Student: How can a nanobody grip a surface where oily side chains lie among charged ones? My target is a BolA family transcriptional regulator from Gammaproteobacteria.

The target sequence is MDPQQIEAILNDNLPLSFVKADGDGSHFQVIAVGDCFDGVSRIKKQKMIYGPLQEHISSGALHALTIKTFTEAQWQKDKKLMFPDLG

The starting nanobody is QVQLVESGGGSVQAGGSLRLSCAASGSIRSILSIGWFRQAPGKEREGVAALDWNSGSTYYANSVKGRFTVSLDNAKNTVYLQMNSLKPEDTALYYCAAYALNSGYGGFRIGYSYWGQGTQVTVSA

In silico complex, binder last:
């Protein structure tokens, strides 16, 4: 399973404005951005990501998945951390 | 894992130009942005410019706006910093760094985890 497959599945099943996945074939890290996460518990956010990927988790194609979710507002705030402090 | 290699530093007279290169290799898909930083002797390291790898958007420190331009050559996975109208206060060691997903063991990490070795820029009055 590759990162592009993970990105496609999540984009098809969640109203995301941005998704990025990286990994080594079986261990993956995912950033998912969308207001669908606003006011949502940590446990429910995990279920929202894992649900569309469940068959791949069950088959062992996804051995480990680490997820970071953002609302649009959180992402814009964190974008400043993505760039040097430019004054 | 991302590796970054800078090149293009040197000595120029005030008003001159230089172009720095930052060649990225390894886990290119993990890169979210490339930032250029500089550090002059006795001063703290400061951000100069940045490029959003996915959107192509560019960002600049006020001290370099209108003089410096950052660009990306996707075919070469190389980010350039074109420095025009150079001033003596631009003298510094320049670094590129990648803000990236860190796919290492044990945890999720995002940050400026990958740095080049630096290239010296010296601007004479």
């Amino acid at each position: 399973m590759d990162p592009q497959q993970i990105e496609a599945i999540l984009n098809d099943n969640l109203p995301l404005s941005f998704v990025k996945a990286d990994g080594d074939g079986s261990h993956f890290q995912v950033i998912a951005v969308g207001d669908c996460f606003d006011g949502v518990s940590r446990i429910k956010k995990q279920k929202m990501i894992y649900g569309p990927l469940q068959e791949h988790i069950s088959s062992g194609a996804l051995h480990a998945l680490t997820i970071k979710t953002f609302t649009e507002a959180q992402w814009q705030k964190d974008k400043k951390l993505m760039f040097p402090d430019l004054g | 894992q991302v590796q970054l290699v800078e090149s293009g530093g040197g000595s120029v007279q005030a008003g001159g130009s230089l172009r720095l290169s930052c060649a990225a290799s390894g886990s290119i898909r993990s890169i979210l942005s490339i930032g250029w930083f500089r550090q002059a002797p006795g001063k703290e390291r400061e951000g100069v410019a940045a490029l959003d790898w996915n959107s192509g958007s560019t960002y600049y420190a006020n001290s370099v706006k209108g003089r410096f331009t950052v660009s990306l050559d996707n075919a070469k996975n190389t980010v350039y910093l074109q420095m025009n109208s150079l001033k003596p206060e631009d003298t510094a060691l320049y670094y590129c760094a990648a803000y990236a997903l860190n796919s290492g063991y044990g945890g999720f990490r995002i940050g400026y985890s990958y740095w080049g070795q630096g290239t010296q820029v010296t601007v004479s009055a």

Tutor: It has to cover the oily groups without burying a charge that lacks a partner. The target's strands present F18 and I31 alongside K20, D22 and K68, and a helix runs into a loop at M82, F83 and P84. Every structure and outcome here is computed from models, and none is measured. Numbering is sequential along each chain, with no antibody scheme.

Student: The first candidate mutates the starting nanobody with R29K/Y112W. Is binding increased, decreased or unchanged?

Tutor: Decreased, by prediction. Binder R29, in CDR1, forms a salt bridge with target E7, while Y112, in CDR3, hydrogen bonds to the target's M82 backbone. The mutant cannot be placed reliably, so its contacts are unknown, and neither mutation can be blamed alone.

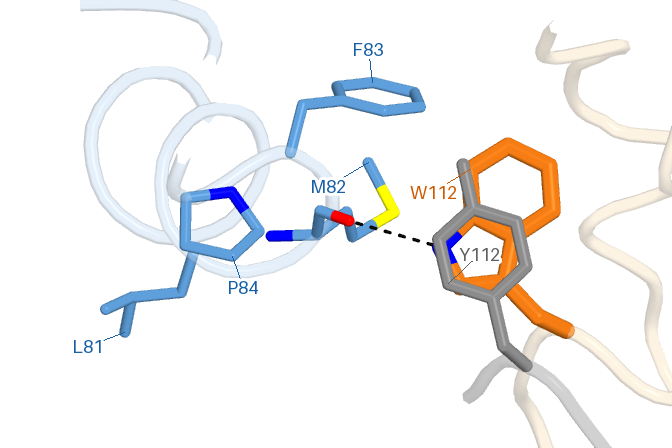
Y112W is shown near target M82, F83 and P84, with the old side chain gray, the new one orange and target residues blue. Dashes in these pictures mark polar contacts in a single prediction; a bond that most other predictions lack is treated as absent in the text.

Student: Does S33G/Y59E hurt or help?

Tutor: It is predicted to help, and this becomes the working design. Glycine in CDR1 gives up serine's hydrogen bond to the target's M82 backbone, while E59 in CDR2 rests against target F83 as tyrosine did. Binder D52 now reaches target M82 and binder Y99 bonds to the target's D78 backbone, though CDR3 loses its bonds to target Q29. The loops may settle differently, but the credit belongs to the pair.

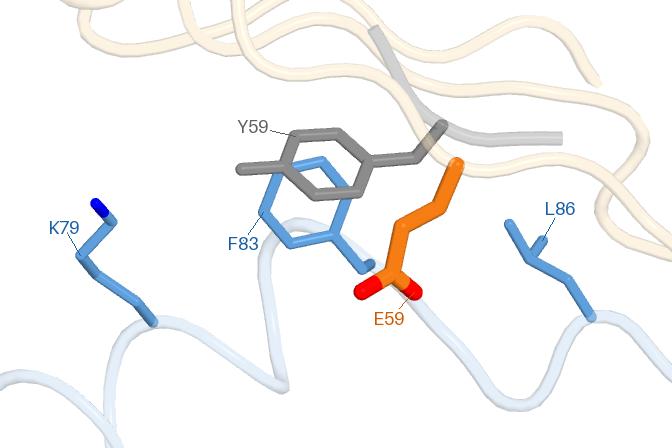
Y59E is shown with target K79, F83 and L86.

Student: Would L101F leave binding unaffected?

Tutor: No, predicted binding rises, and the mutation joins the working design. At this CDR3 position leucine touches only target I31, whereas phenylalanine also covers K20, D22 and Q29. A flat ring plausibly suits the strands because it can lie across the carbon portions of polar side chains.

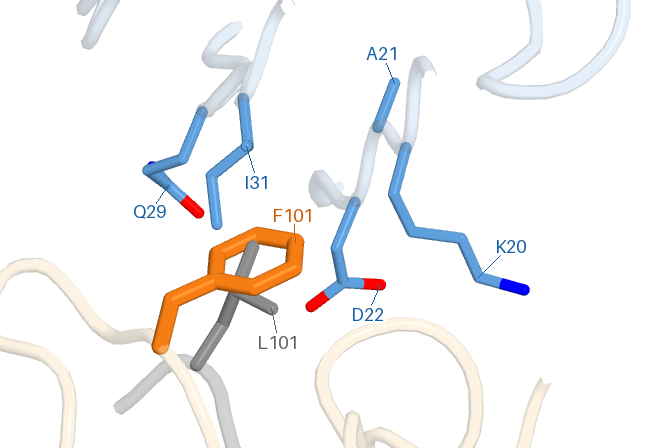
L101F is shown with target K20, D22, Q29 and I31.

Student: Does the nanobody bind better with A50K?

Tutor: No, far worse in the prediction. Alanine in CDR2 sits against target F83. Lysine adds contact with L86, but binder D52 loses target M82. A long, charged side chain probably fits poorly among these oily groups.

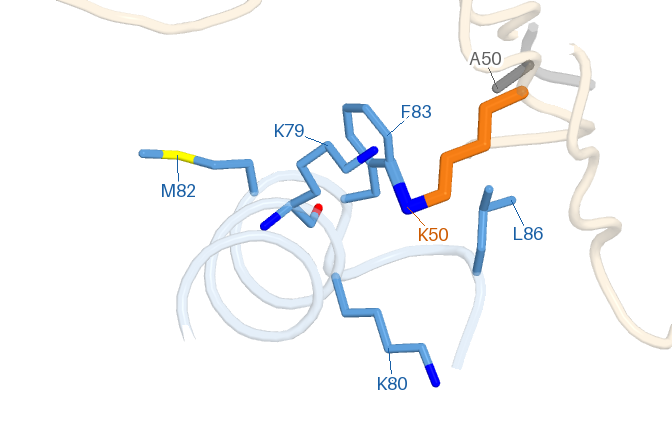
A50K is shown with target K79, M82, F83 and L86.

Student: Does the F108W candidate bind more tightly or more loosely than the working design?

Tutor: More loosely, the model suggests. Phenylalanine in CDR3 lies across target Q29, V30, I31, T66 and K68. Tryptophan keeps all but V30, so its larger ring reaches nothing new and may sit less snugly.

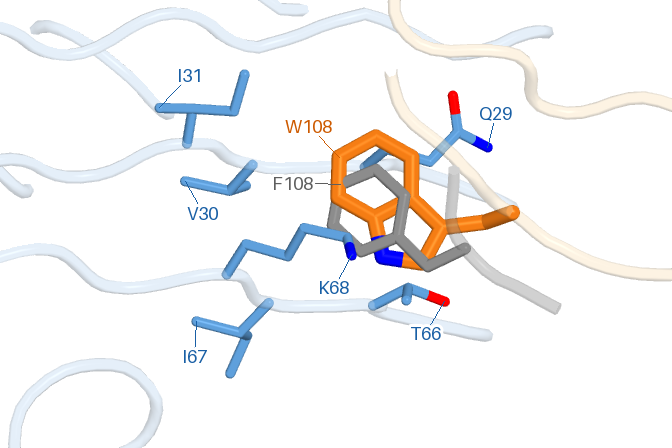
F108W is shown with target Q29, V30, I31, T66 and K68.

Student: How would you classify the effect of L32V on binding?

Tutor: As a large predicted decrease. Leucine in CDR1 reaches target F18, I31 and W75, while valine keeps only W75. It seems too short to span this hydrophobic cluster, and new hydrogen bonds from binder R29 and S30 do not compensate.

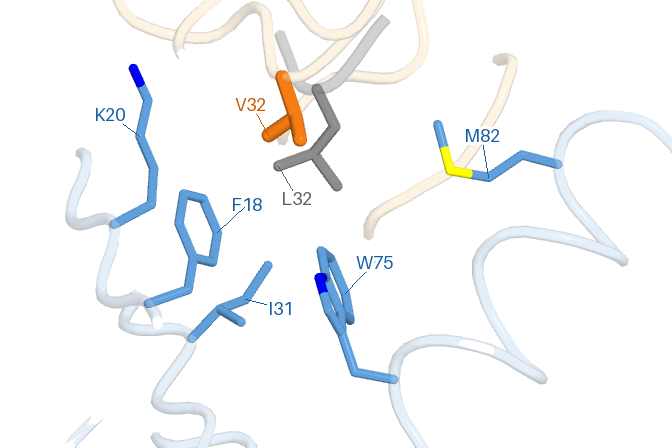
L32V is shown with target F18, I31 and W75.

Student: Is Y99L/F101W a help or a hindrance?

Tutor: A severe hindrance to computed binding. In CDR3, leucine keeps contact with target M82 but cannot make tyrosine's hydrogen bonds to D78. Tryptophan at 101 trades target Q29 for A21. Either mutation could be responsible.

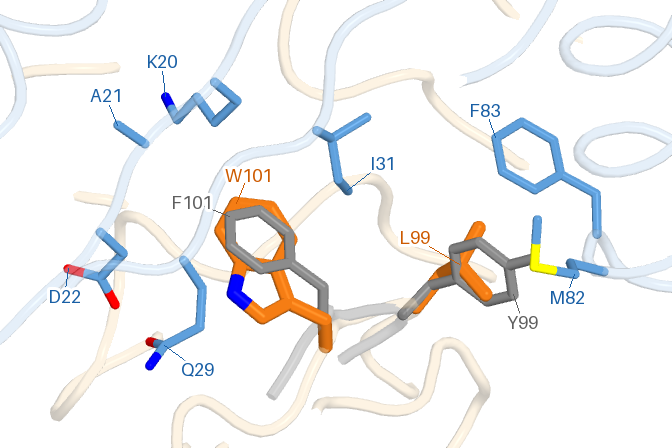
F101W and Y99L are shown with target A21, Q29, I31, M82 and F83.

Student: Is it true that F108N makes no difference?

Tutor: No, predicted binding drops sharply. Asparagine keeps target T66 and gains a backbone hydrogen bond to K68, but lets go of Q29, V30 and I31. A small polar group appears to be a poor substitute for hydrophobic cover here.

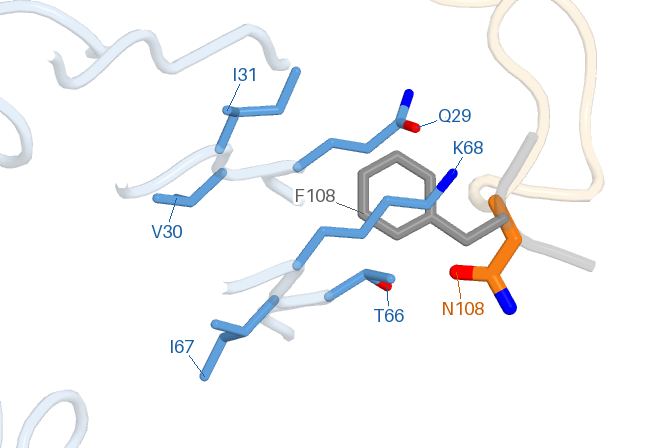
F108N is shown with target Q29, I31, T66 and K68.

Student: Is binding better with G33N?

Tutor: No, it is expected to be much worse. Glycine only grazes target M82. Asparagine hydrogen bonds to the target's K79 backbone, but the nanobody shifts and binder R29 loses target P3 and D22. There may be too little room for this side chain.

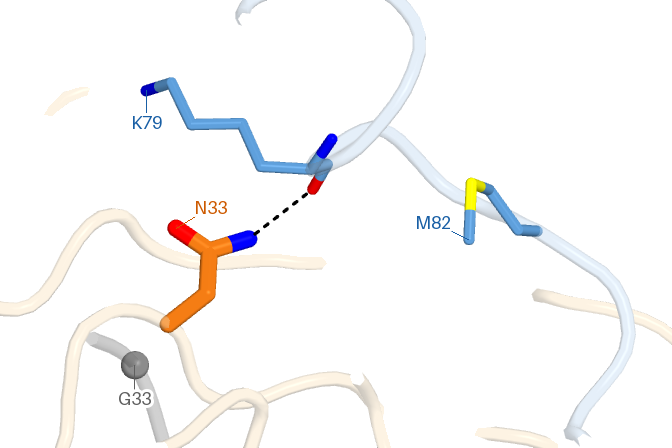
G33N is shown with target K79 and M82.

Student: Would L32W tighten or loosen the grip?

Tutor: The prediction is a far looser grip. No dependable arrangement emerges, so I cannot say what replaces leucine's contacts with target F18, I31 and W75. Since valine also fares badly, I infer a space with narrow limits on size and shape.

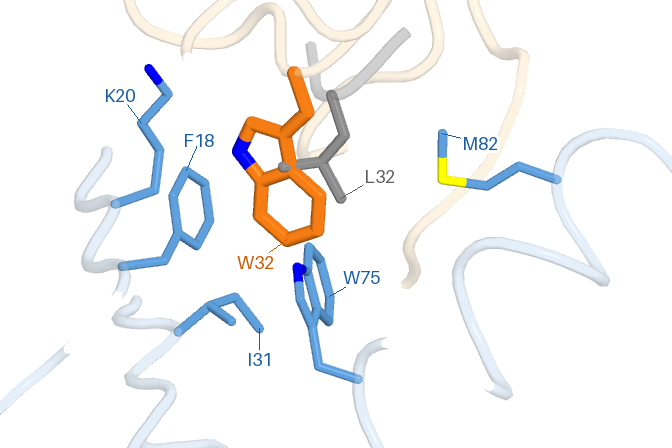
L32W is shown with target F18, I31 and W75.

Student: With S103P, does binding go up, go down or stay level?

Tutor: It goes down steeply in the model. Serine in CDR3 lies against target Q29, which proline scarcely reaches, and binder L32 loses target W75. Proline restricts the backbone and has neither an amide hydrogen nor a hydroxyl, so it may disturb the loop's fit.

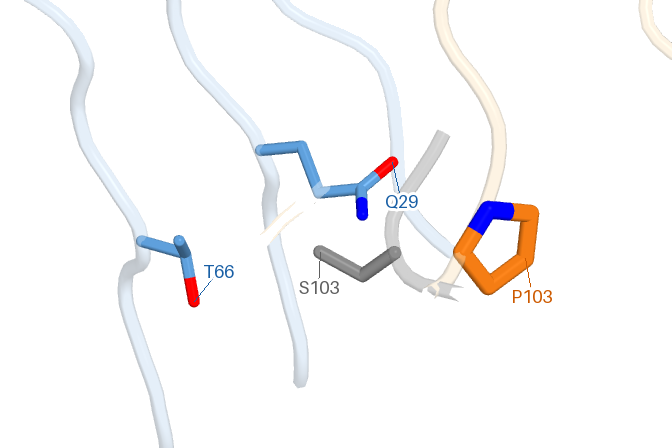
S103P is shown with target Q29 and T66.

Student: Does R29K/Y112R help or hurt?

Tutor: It is predicted to hurt badly, though the mutant's placement is too uncertain to read contacts from. In the working design, binder R29 pairs with target E7 and bonds to the A21 backbone, and binder Y112 holds target M82. Lysine keeps the charge without arginine's broad bonding group, but both R29K candidates also alter 112, so the cause stays open.

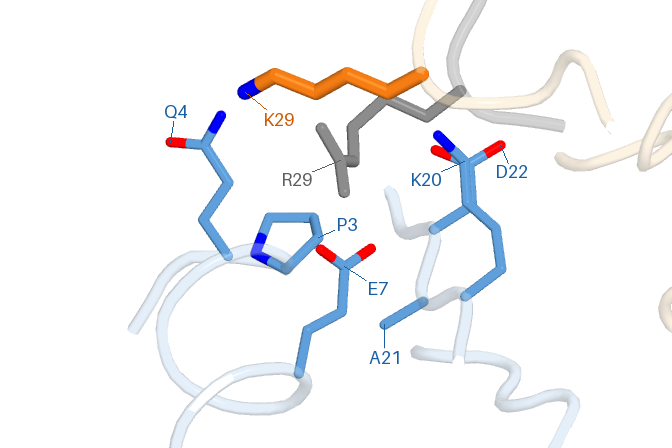
R29K is shown with target P3, Q4, E7, A21 and D22.

Student: Would E59Y, which restores the starting residue, leave binding as it is?

Tutor: No, computed binding falls a long way. Tyrosine touches target L86 as well as F83, yet binder F37 loses target P84 and binder D52 loses M82. This isolates a preference for glutamate in the working design. Attraction to nearby target K79 might contribute, but the contacts at 59 do not explain it.

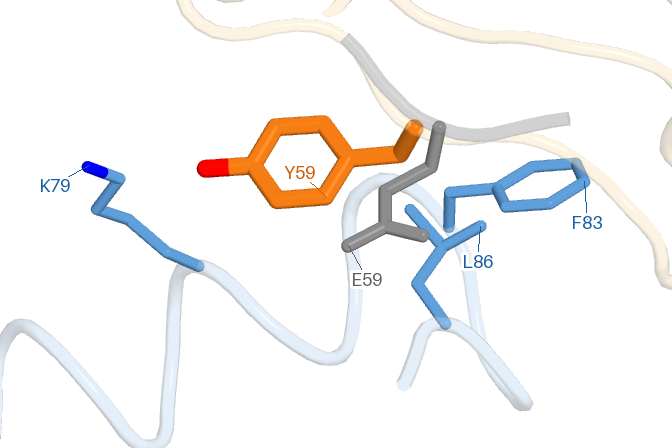
E59Y is shown with target K79, F83 and L86.

Student: Does F108I give better binding?

Tutor: Yes, better by prediction, and the working design takes it on. Isoleucine retains target Q29, I31, T66 and K68, and exchanges V30 for I67. Its branched, nonpolar shape may nestle against the strands more closely than a ring does.

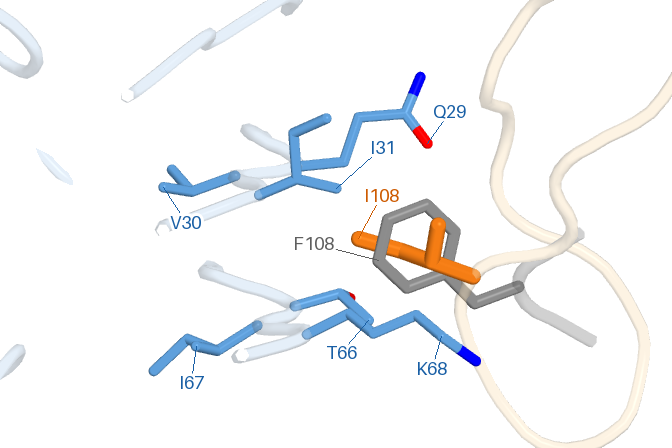
F108I is shown with target Q29, I31, T66, I67 and K68.

Student: Is the L51E/I108V candidate a tighter or a looser binder?

Tutor: Looser, as modelled. Position 51 in CDR2 hardly meets the target with either residue. Valine at 108 loses target Q29 and I31, and binder N54 loses its hydrogen bond to target K20. Shorter reach is a plausible cause, but the new charge at 51 could matter too.

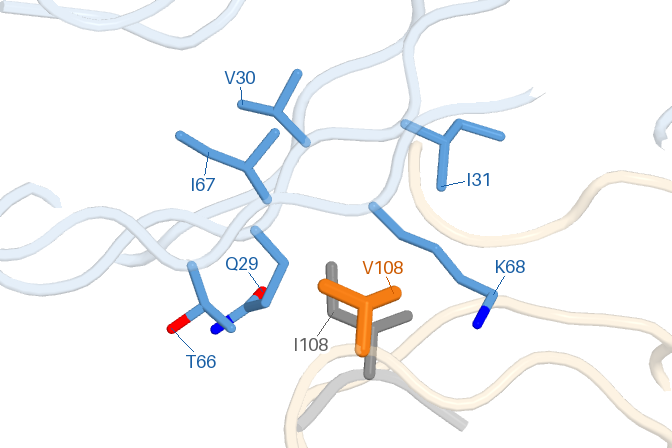
I108V is shown with target Q29, I31, T66, I67 and K68.

Student: Does S57F/F101I increase binding, decrease it or leave it unchanged?

Tutor: It decreases predicted binding. Phenylalanine at 57, in CDR2, meets target F83, which serine only brushes. Isoleucine at 101 gains a backbone hydrogen bond to target Q29 but loses D22, and binder N62 loses its backbone bond with target L86. The two mutations' effects cannot be separated.

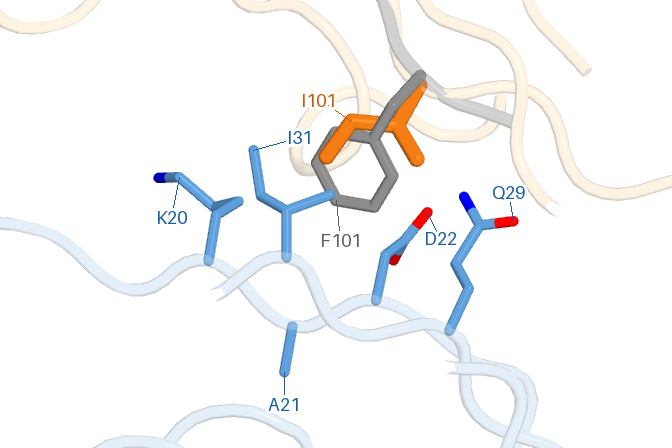
F101I is shown with target K20, D22, Q29 and I31.

Student: Would R29Y/F101L hurt or help?

Tutor: It is expected to hurt greatly. Tyrosine stays against target P3 and hydrogen bonds to Q4, but forfeits the E7 salt bridge and the A21 backbone bond. Leucine gives up target D22 and Q29. Phenylalanine already outperforms leucine in a single mutation, so the loss cannot simply be assigned to position 29.

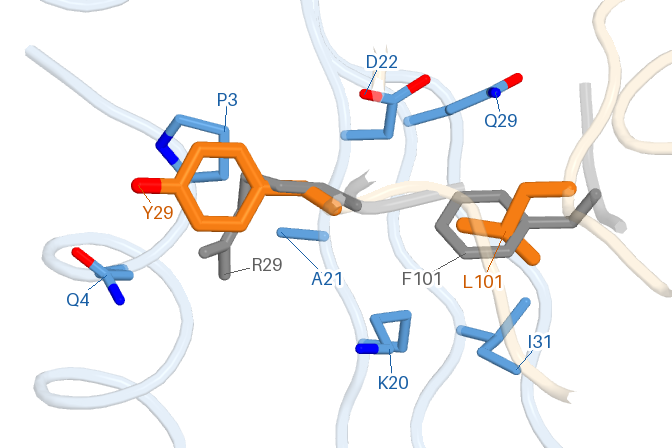
R29Y and F101L are shown with target P3, Q4, D22, Q29 and I31.

Student: Is binding indifferent to I108Y?

Tutor: No, it drops heavily in the prediction. Tyrosine keeps target I31 and K68 but loses Q29, T66 and I67. Its long ring and hydroxyl seem to match this patch poorly, consistent with a preference for a medium-sized, nonpolar side chain.

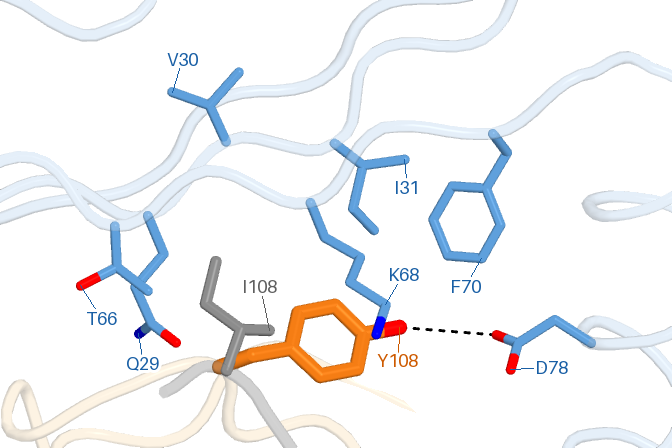
I108Y is shown with target Q29, I31, T66 and K68.

Student: Does the nanobody bind better with S57R?

Tutor: No, predicted binding is about the same, so the working design keeps serine. Arginine leans on target F83 where serine barely reaches, but an added contact need not add strength.

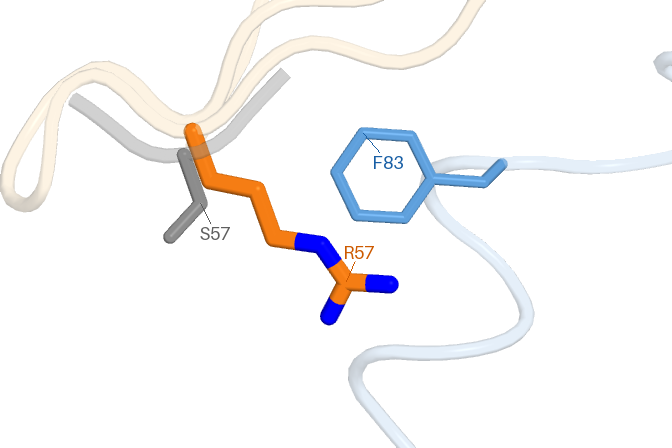
S57R is shown with target F83.

Student: Which design comes out best overall?

Tutor: The one carrying S33G/Y59E/L101F/F108I. It is predicted to bind far better than the starting nanobody, and its interface is modelled with confidence.

Its sequence is QVQLVESGGGSVQAGGSLRLSCAASGSIRSILGIGWFRQAPGKEREGVAALDWNSGSTEYANSVKGRFTVSLDNAKNTVYLQMNSLKPEDTALYYCAAYAFNSGYGGIRIGYSYWGQGTQVTVSA

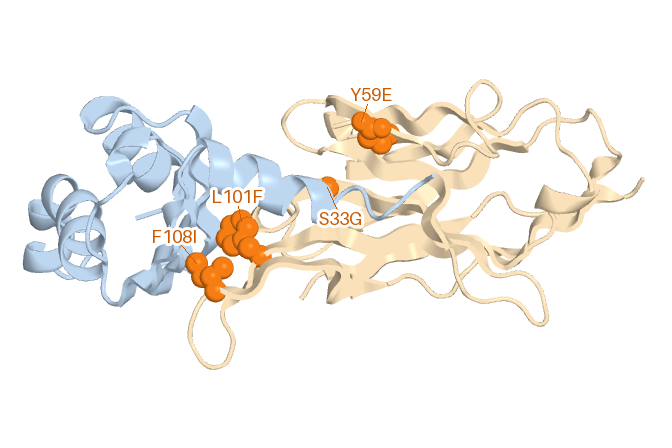
The final complex is shown with the target pale blue, the binder pale orange and the side chains that differ from the start as orange spheres.

Student: What does this target want from a binder?

Tutor: The predictions favor closely fitted hydrophobic side chains on the strands. That means binder leucine at 32 against target F18, I31 and W75, phenylalanine at 101 across target K20, D22, Q29 and I31, and isoleucine at 108 between target I31 and K68. By the target's M82 and F83, they favor small binder residues, glycine at 33 and alanine at 50, together with glutamate at 59.

Polar contacts complete the modelled interface. Binder R29 pairs with target E7, binder D52 with target K79, and binder S103 hydrogen bonds to target Q29. Binder Y99 and Y112 bond to the target backbone at D78 and M82. Keeping R29 and both tyrosines is prudent, although they are only ever mutated alongside another position.

The predictions argue against valine or tryptophan at 32, asparagine at 33, lysine at 50, tyrosine at 59, proline at 103, and polar or oversized residues at 108. They favor a side chain that fits its patch while preserving its neighbors' contacts over one that merely adds bulk or a hydrogen bond.